The target was an Rrf2 family transcriptional regulator from Verrucomicrobiota; the sequence used may be one domain of it.

Target sequence: MVKVSQKLEYACRAVVCLAKHYDGSTLVNLEDIAQQEDISASFLVQILNDLKRYGLVDSRRGKAGGYLLPRPPAKISLREVVQAIEPGLLTTPENCSGASGPAVNEIWRGLSKFVDERLGGLTLESMASETGEPMYFI

Starting design, a nanobody: QVQLQESGGGLVQAGGSLRLSCAASGNISSIFMSGWYRQAPGKEREFVAGIFEGGTNYADSVKGRFTISRDNAKNTVYLQMNSLKPEDTAVYYCAAALRYKPDMYWGQGTQVTVSS

Predicted starting complex, target first:
Amino acid sequence: MVKVSQKLEYACRAVVCLAKHYDGSTLVNLEDIAQQEDISASFLVQILNDLKRYGLVDSRRGKAGGYLLPRPPAKISLREVVQAIEPGLLTTPENCSGASGPAVNEIWRGLSKFVDERLGGLTLESMASETGEPMYFI
Amino acid sequence: QVQLQESGGGLVQAGGSLRLSCAASGNISSIFMSGWYRQAPGKEREFVAGIFEGGTNYADSVKGRFTISRDNAKNTVYLQMNSLKPEDTAVYYCAAALRYKPDMYWGQGTQVTVSS
């Protein structure tokens, strides 16, 4: 089964917070995200920097500075967030030694594909809404 | 194993346009994100534009001026850069992130110089 790290769980909270405030232009400052989502400011900076390096958040400096999503929340999937923060989450072994290795690897690849498809079907909009589909393993 | 080759850089006057190209080869079926980054002298490499499953993303500093696109038949990603400013002067790097791999793959870079 997939284990969700603290970093990934916090990253999900941070981007959902940004999705809830999304209007295409309004920035959310670091302290507001940290307070609303109960994440230490120092860890949140690390997470937001990783997301920004991957192009999944944008930021602006200055007295009105902060963070925003670069696209509408309906166009950003949880799969994109996982790729930015913990790309190894769904990795399966590349070699399959032994007489049973190929068959065992195919089982794990099938399960990983199922999880990948579910991640792609969960948008930040759906996660931010009261009627959004629940995460099966968060 | 992905190899990326940029082209199309050069010298251009402010207000002008350039189009960068990035040809991908190798294990390209695993590419999750293709994008452009840039690095000015003495600065960190920064995100410029990317193509993701859910659409395209742009850094705020280039929105409305730059357009990223892809030609799947040629395995080539383009960056159309319009209304260029001296601040856009940098080495531009093509980048690819592979599905479920932690590291990004990079091209060798192409110089873009915008004179005032």

Residues were numbered sequentially along each chain as shown. The structures and the outcomes alike were computed: each result below is a predicted change in binding, and none was measured.

### p.Phe32His

The design carried one change in CDR1 of the binder, p.Phe32His. It was predicted to be neutral, so the starting design remained the best design so far. Phe32 had packed on the target's Arg79, Glu80 and Gln83. His32 kept only Gln83, against which it packed and to which it hydrogen-bonded. Nearby, the backbone of Gly54 lost its hydrogen bond to Arg71, and Tyr100 lost its hydrogen bonds to Thr91 and Asp116. The new polar contact may have offset part of the lost packing.

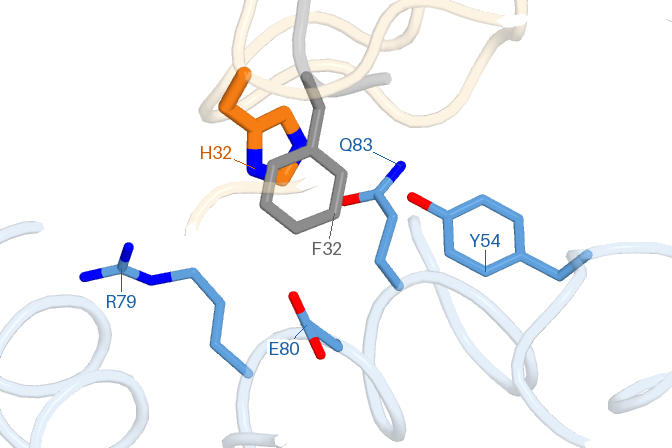
Close-up of p.Phe32His, with the old side chain in gray, the new one in orange and the target's Tyr54, Arg79, Glu80 and Gln83 in blue. Throughout, dashed lines are the polar contacts of just the one model drawn; a bond that most other predictions lack is treated as absent in the text.

### p.Gly54Asp

In CDR2, p.Gly54Asp was the only change. The design ranked lower than the best design so far and was set aside. The backbone of Gly54 had hydrogen-bonded to the target's Arg71. With Asp54, the model did not settle on a reliable placement, so the new contacts are unknown. Charge does not explain the result, since an acid near Arg71 might have been expected to help; the added bulk where glycine had no side chain is a possible reason.

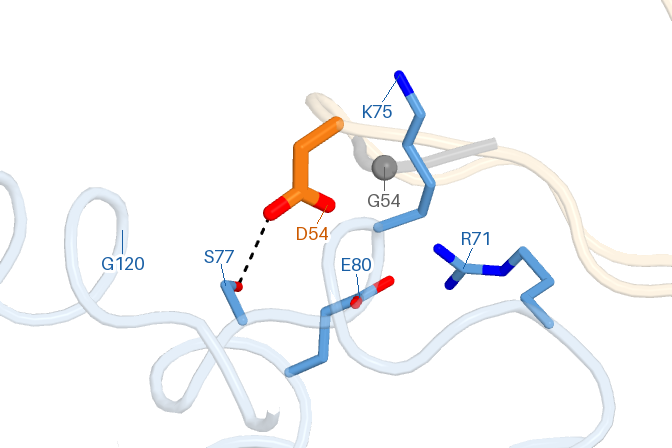
Close-up of p.Gly54Asp, with the target's Arg71, Lys75, Ser77, Glu80 and Gly120.

### p.Gly55Thr with p.Arg99Gln

Two changes were made together, p.Gly55Thr in CDR2 and p.Arg99Gln in CDR3. By the model, the pair was less likely to bind, and the best design so far was unchanged. Gly55 had made only slight contact with the target's Arg71. Arg99 had formed a salt bridge with Asp116, although it also lay near the like-charged Arg79. No trustworthy pose was obtained for the variant. Glutamine is uncharged and cannot form that salt bridge, which may have contributed, but the two changes were not separated.

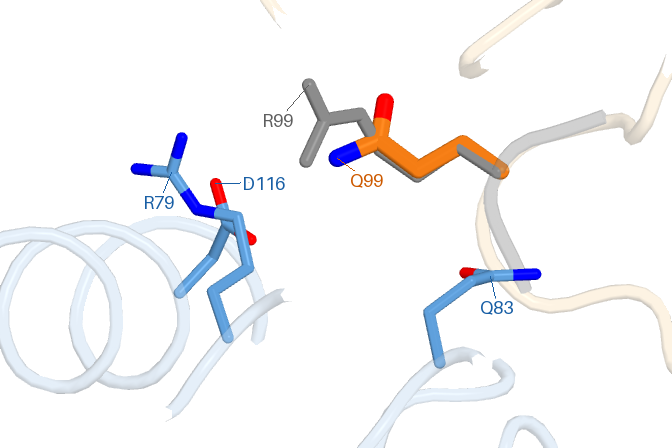
Close-up of p.Arg99Gln, with the target's Arg79, Gln83 and Asp116.

### p.Lys101Glu

This design reversed a charge in CDR3 through p.Lys101Glu. The change was predicted to be deleterious and was not kept. Lys101 had formed a salt bridge with the target's Glu94. The variant's pose was too uncertain to read, but an acid in place of the lysine would probably repel Glu94 rather than attract it.

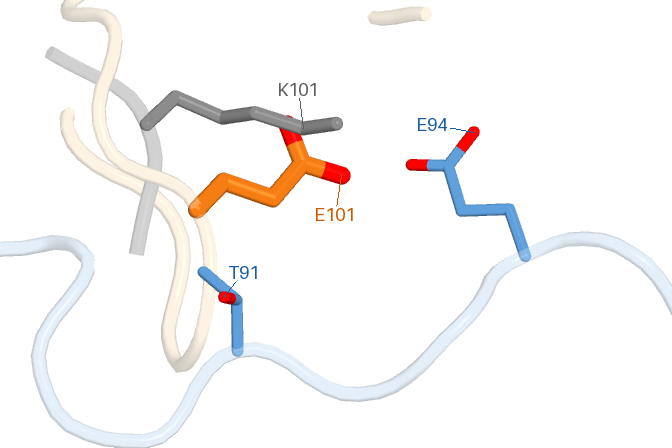
Close-up of p.Lys101Glu, with the target's Thr91 and Glu94.

### p.Ile28Val with p.Phe52Met

The next design combined p.Ile28Val in CDR1 with p.Phe52Met in CDR2. It scored below the best design so far, which stood. Ile28 had no lasting contact with the target, whereas Phe52 had packed on Tyr54 and Glu80. The variant could not be placed with confidence. Loss of the aromatic ring beside Tyr54 may have mattered, though this pair alone could not show which change was responsible.

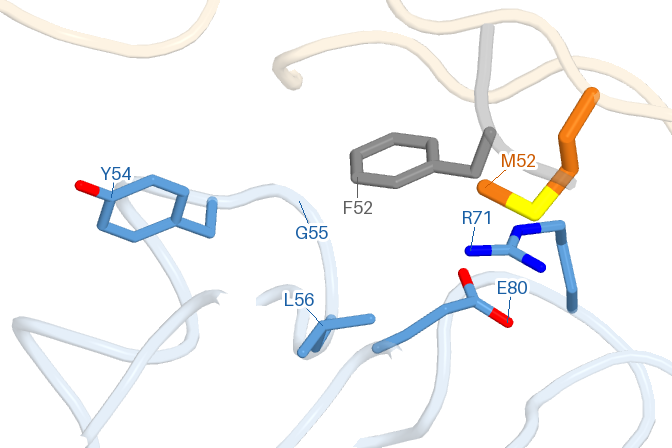
Close-up of p.Phe52Met from the paired design, with the target's Tyr54, Gly55, Leu56, Arg71 and Glu80.

### p.Phe52Met

Here p.Phe52Met was tested by itself. Again the design ranked lower, and it was not carried forward. The change at position 52 was therefore enough to bring a predicted loss without p.Ile28Val. Phe52 had packed on the target's Tyr54 and Glu80, and Met52 again gave no dependable pose. Methionine is also hydrophobic, so the loss of aromaticity is the likelier reason.

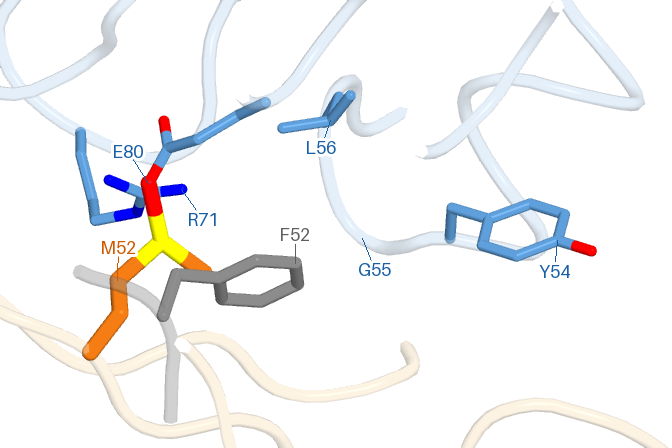
Close-up of p.Phe52Met as a single change, with the target's Tyr54, Gly55, Leu56, Arg71 and Glu80.

### p.Ser34Thr with p.Phe52Leu

Position 52 was changed once more, to leucine, alongside p.Ser34Thr in CDR1. Together the changes were predicted to be neutral, and the best design so far was retained. Neither Ser34 nor Thr34 made steady contact with the target. Leu52 still packed on Glu80 but no longer on Tyr54. Elsewhere, the binder's Asn57 now packed on Gly55 and its Met104 on Tyr54. These new contacts may have compensated for the missing aromatic ring.

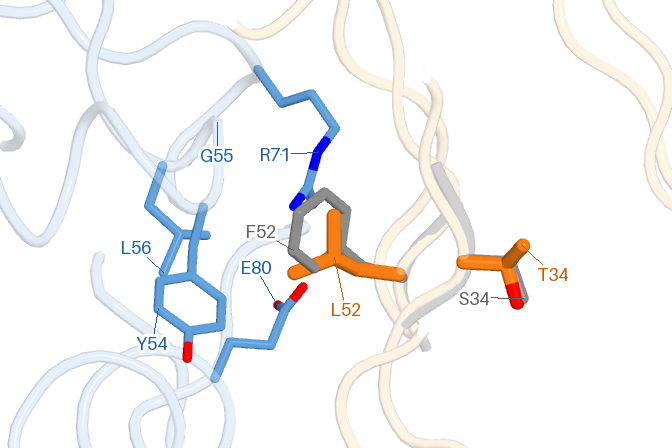
Close-up of p.Phe52Leu and p.Ser34Thr, with the target's Tyr54, Gly55, Leu56, Arg71 and Glu80.

### p.Leu98Gly

In CDR3, p.Leu98Gly removed a side chain. The design was less likely to bind, by the model, and was dropped. Leu98 had contributed a hydrogen bond from its backbone to the target's Gln83. Glycine could in principle make the same bond, so the recorded contacts do not explain the loss. No reliable pose was available for the variant; glycine's greater flexibility may have loosened the loop.

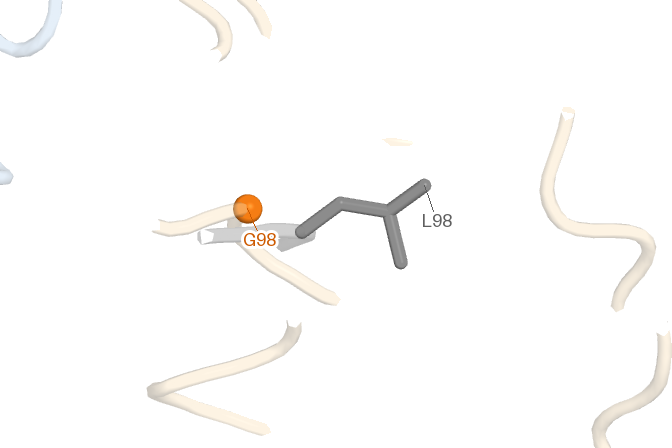
Close-up of p.Leu98Gly, where no target residue lay close enough to be drawn.

### p.Phe52Asn

The design carried p.Phe52Asn in CDR2. The change was predicted to be deleterious, leaving the best design so far in place. As before, Phe52 had packed on the target's Tyr54 and Glu80, and the position of Asn52 could not be modelled with confidence. Asparagine is small and polar, so it probably offered a poor substitute for the packing of phenylalanine.

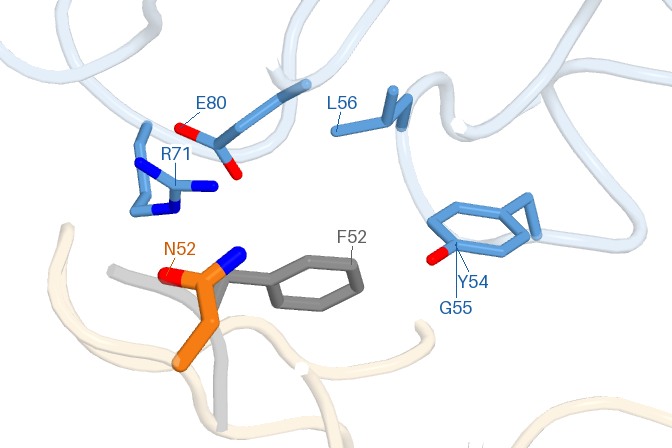
Close-up of p.Phe52Asn, with the variant laid onto the earlier design's pose and the target's Tyr54, Gly55, Leu56, Arg71 and Glu80.

### p.Met33Phe

A single change was made in CDR1, p.Met33Phe. The design ranked far higher and became the best design so far. Met33 had made only marginal contact with the target's Tyr54, whereas Phe33 packed firmly on it. Phe52 also gained packing on Leu56 and Gln83, and the backbone of Thr56 gained a hydrogen bond to Arg71, while Asn57 lost its packing on Arg71. The likely reason is that an aromatic side chain suited the aromatic surface of Tyr54.

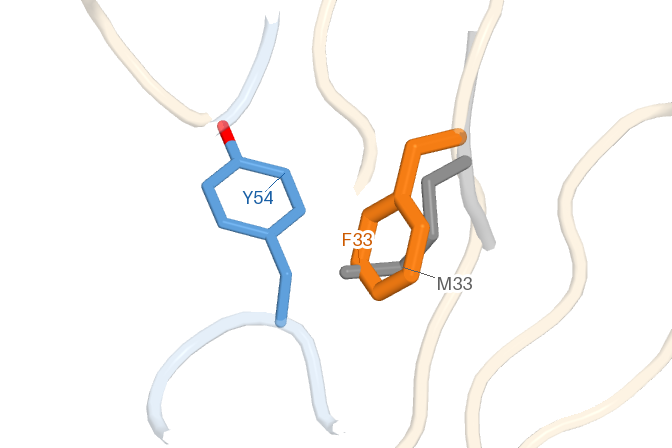
Close-up of p.Met33Phe, with the target's Tyr54.

### p.Gly54Ile with p.Leu98Thr

On this new background, p.Gly54Ile in CDR2 was paired with p.Leu98Thr in CDR3. The design scored below the best design so far and was not adopted. The whole binder shifted on the target. Ile54 made no steady contact, and Thr98 lost the backbone hydrogen bond to Gln83, only grazing Pro87. Phe32 moved from Arg79 and Glu80 to Tyr54 and Pro87. Asn57 lost its packing on Pro70, although the side chain of Lys63 hydrogen-bonded to that residue's backbone. Added bulk at position 54 may have helped to displace the binder, but the pair was not separated.

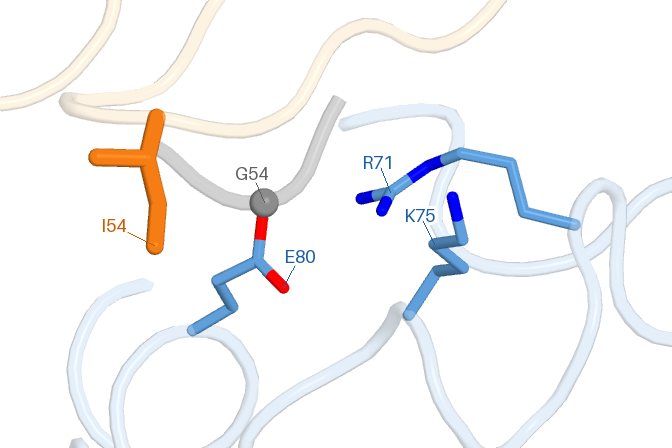
Close-up of p.Gly54Ile, with the target's Arg71, Lys75 and Glu80.

### p.Gly55Tyr

Here p.Gly55Tyr placed a large side chain in CDR2. The design ranked lower, and the change was not retained. Gly55 had just touched the target's Arg71; Tyr55 packed on both Arg71 and Lys75. At the same time, the side chain of Asn57 lost its hydrogen bond to the backbone of Tyr54. The bulky ring may have gained its own contacts at the expense of its neighbour's.

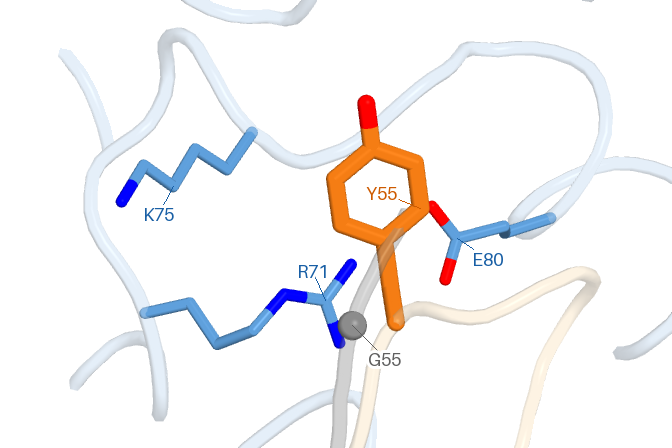
Close-up of p.Gly55Tyr, with the target's Arg71, Lys75 and Glu80.

### p.Met104Phe

In CDR3, p.Met104Phe was the sole change. It was predicted to be beneficial, and the design was carried forward as the best so far. Met104 had packed on the target's Tyr54; Phe104 packed on Arg53 as well. Phe52 lost its contact with Gln83, and the backbone of Tyr100 lost its hydrogen bond to Thr91. The broader aromatic contact around Tyr54 probably outweighed these losses.

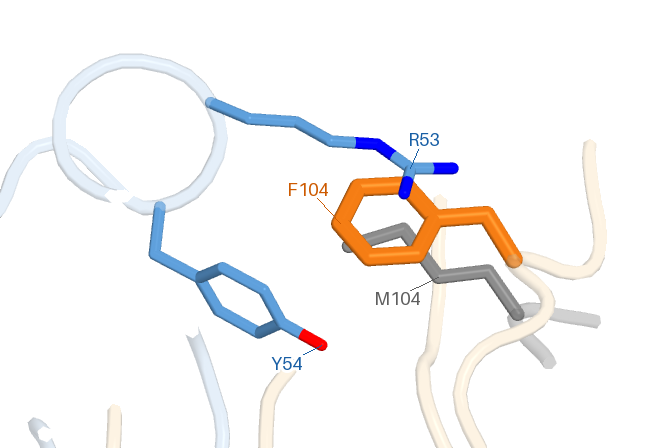
Close-up of p.Met104Phe, with the target's Arg53 and Tyr54.

### p.Tyr58Val with p.Arg99Lys

This design joined p.Tyr58Val in CDR2 to p.Arg99Lys in CDR3. It was more likely to bind, by the model, and replaced the best design so far. Both Tyr58 and Val58 made only faint contact with the target's Asp58. Lys99 preserved the salt bridge with Asp116 and now packed on Arg79, despite their like charges. Tyr100 also gained packing on Val82. Retaining a positive charge opposite Asp116 may have been important, but the gain cannot be assigned to either change.

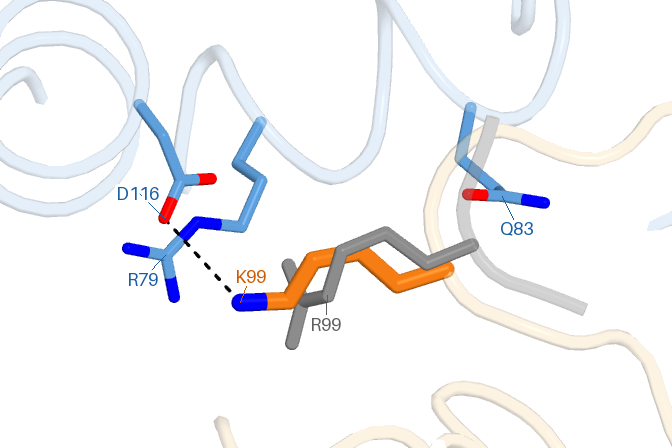
Close-up of p.Arg99Lys, with the target's Arg79, Gln83 and Asp116.

### p.Phe32Tyr with p.Tyr100Gly

Two changes were combined, p.Phe32Tyr in CDR1 and p.Tyr100Gly in CDR3. The design scored above the best design so far and took its place. Tyr32 kept the packing on the target's Arg79 and Gln83 but lost that on Glu80. Gly100 kept its backbone hydrogen bond to Gln83 but gave up packing on Arg79, Val82, Pro87, Leu90 and Asp116, and a hydrogen bond to Asp116. Lys99 gained packing on Leu90. The contacts do not readily explain the predicted gain, nor show which change produced it.

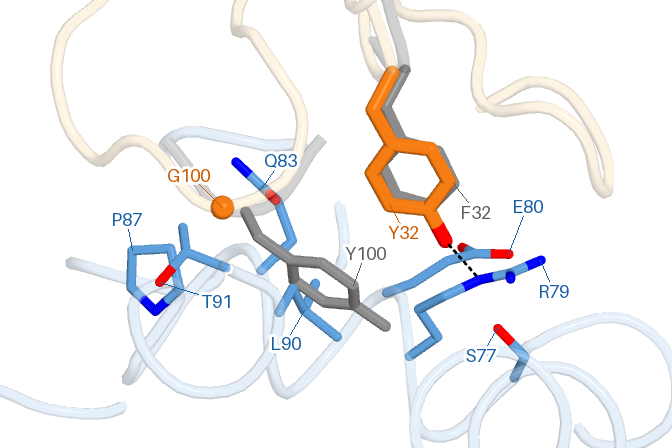
Close-up of p.Phe32Tyr and p.Tyr100Gly, with the target's Ser77, Arg79, Glu80, Gln83, Pro87, Leu90 and Thr91.

### The overall best design

The last design described was the best overall. It ranked far above the starting design, and its interface was modelled with confidence. It combined p.Phe32Tyr, p.Met33Phe, p.Tyr58Val, p.Arg99Lys, p.Tyr100Gly and p.Met104Phe.

Final design: QVQLQESGGGLVQAGGSLRLSCAASGNISSIYFSGWYRQAPGKEREFVAGIFEGGTNVADSVKGRFTISRDNAKNTVYLQMNSLKPEDTAVYYCAAALKGKPDFYWGQGTQVTVSS

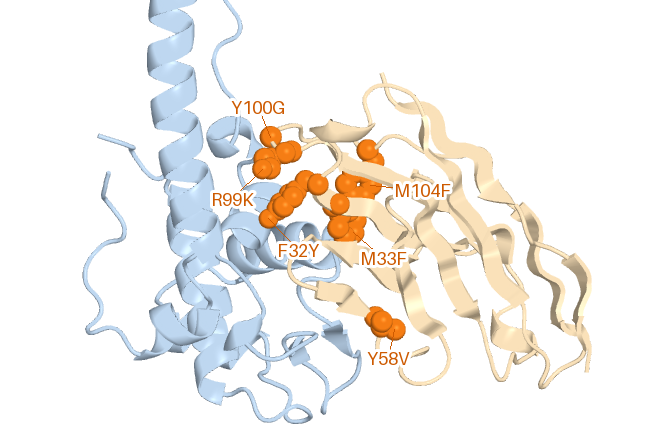
The whole final complex, with the target in pale blue, the binder in pale orange and the side chains that differ from the start as orange spheres.

### What this target wants from a binder

The predictions favored an aromatic cluster around the target's Tyr54. Phenylalanine at positions 33 and 104 brought gains as single changes. Phe52 was best kept: methionine and asparagine were predicted to be worse, and leucine was neutral only alongside p.Ser34Thr.

Charge mattered at the edge of CDR3. A basic residue at position 99 could pair with the target's Asp116, and the predictions favored lysine at position 101 over an acid facing Glu94. The evidence at position 99 came only from paired changes.

Glycine was favored at positions 54 and 55, where every larger residue tried accompanied a predicted loss, although Ile54 and Thr55 were tested only in pairs. Leu98 was also best left alone: glycine was worse by itself, and threonine was worse in a pair.

Position 32 was more tolerant, accepting histidine without a predicted loss and tyrosine in a successful pair. Gly100 was acceptable in that same pair, so its own effect remains open. The salt bridges from the binder's Glu53 to Arg79 and from its Asp60 to Arg60 were present from start to finish but never tested; keeping them is a reasonable default, not a demonstrated need.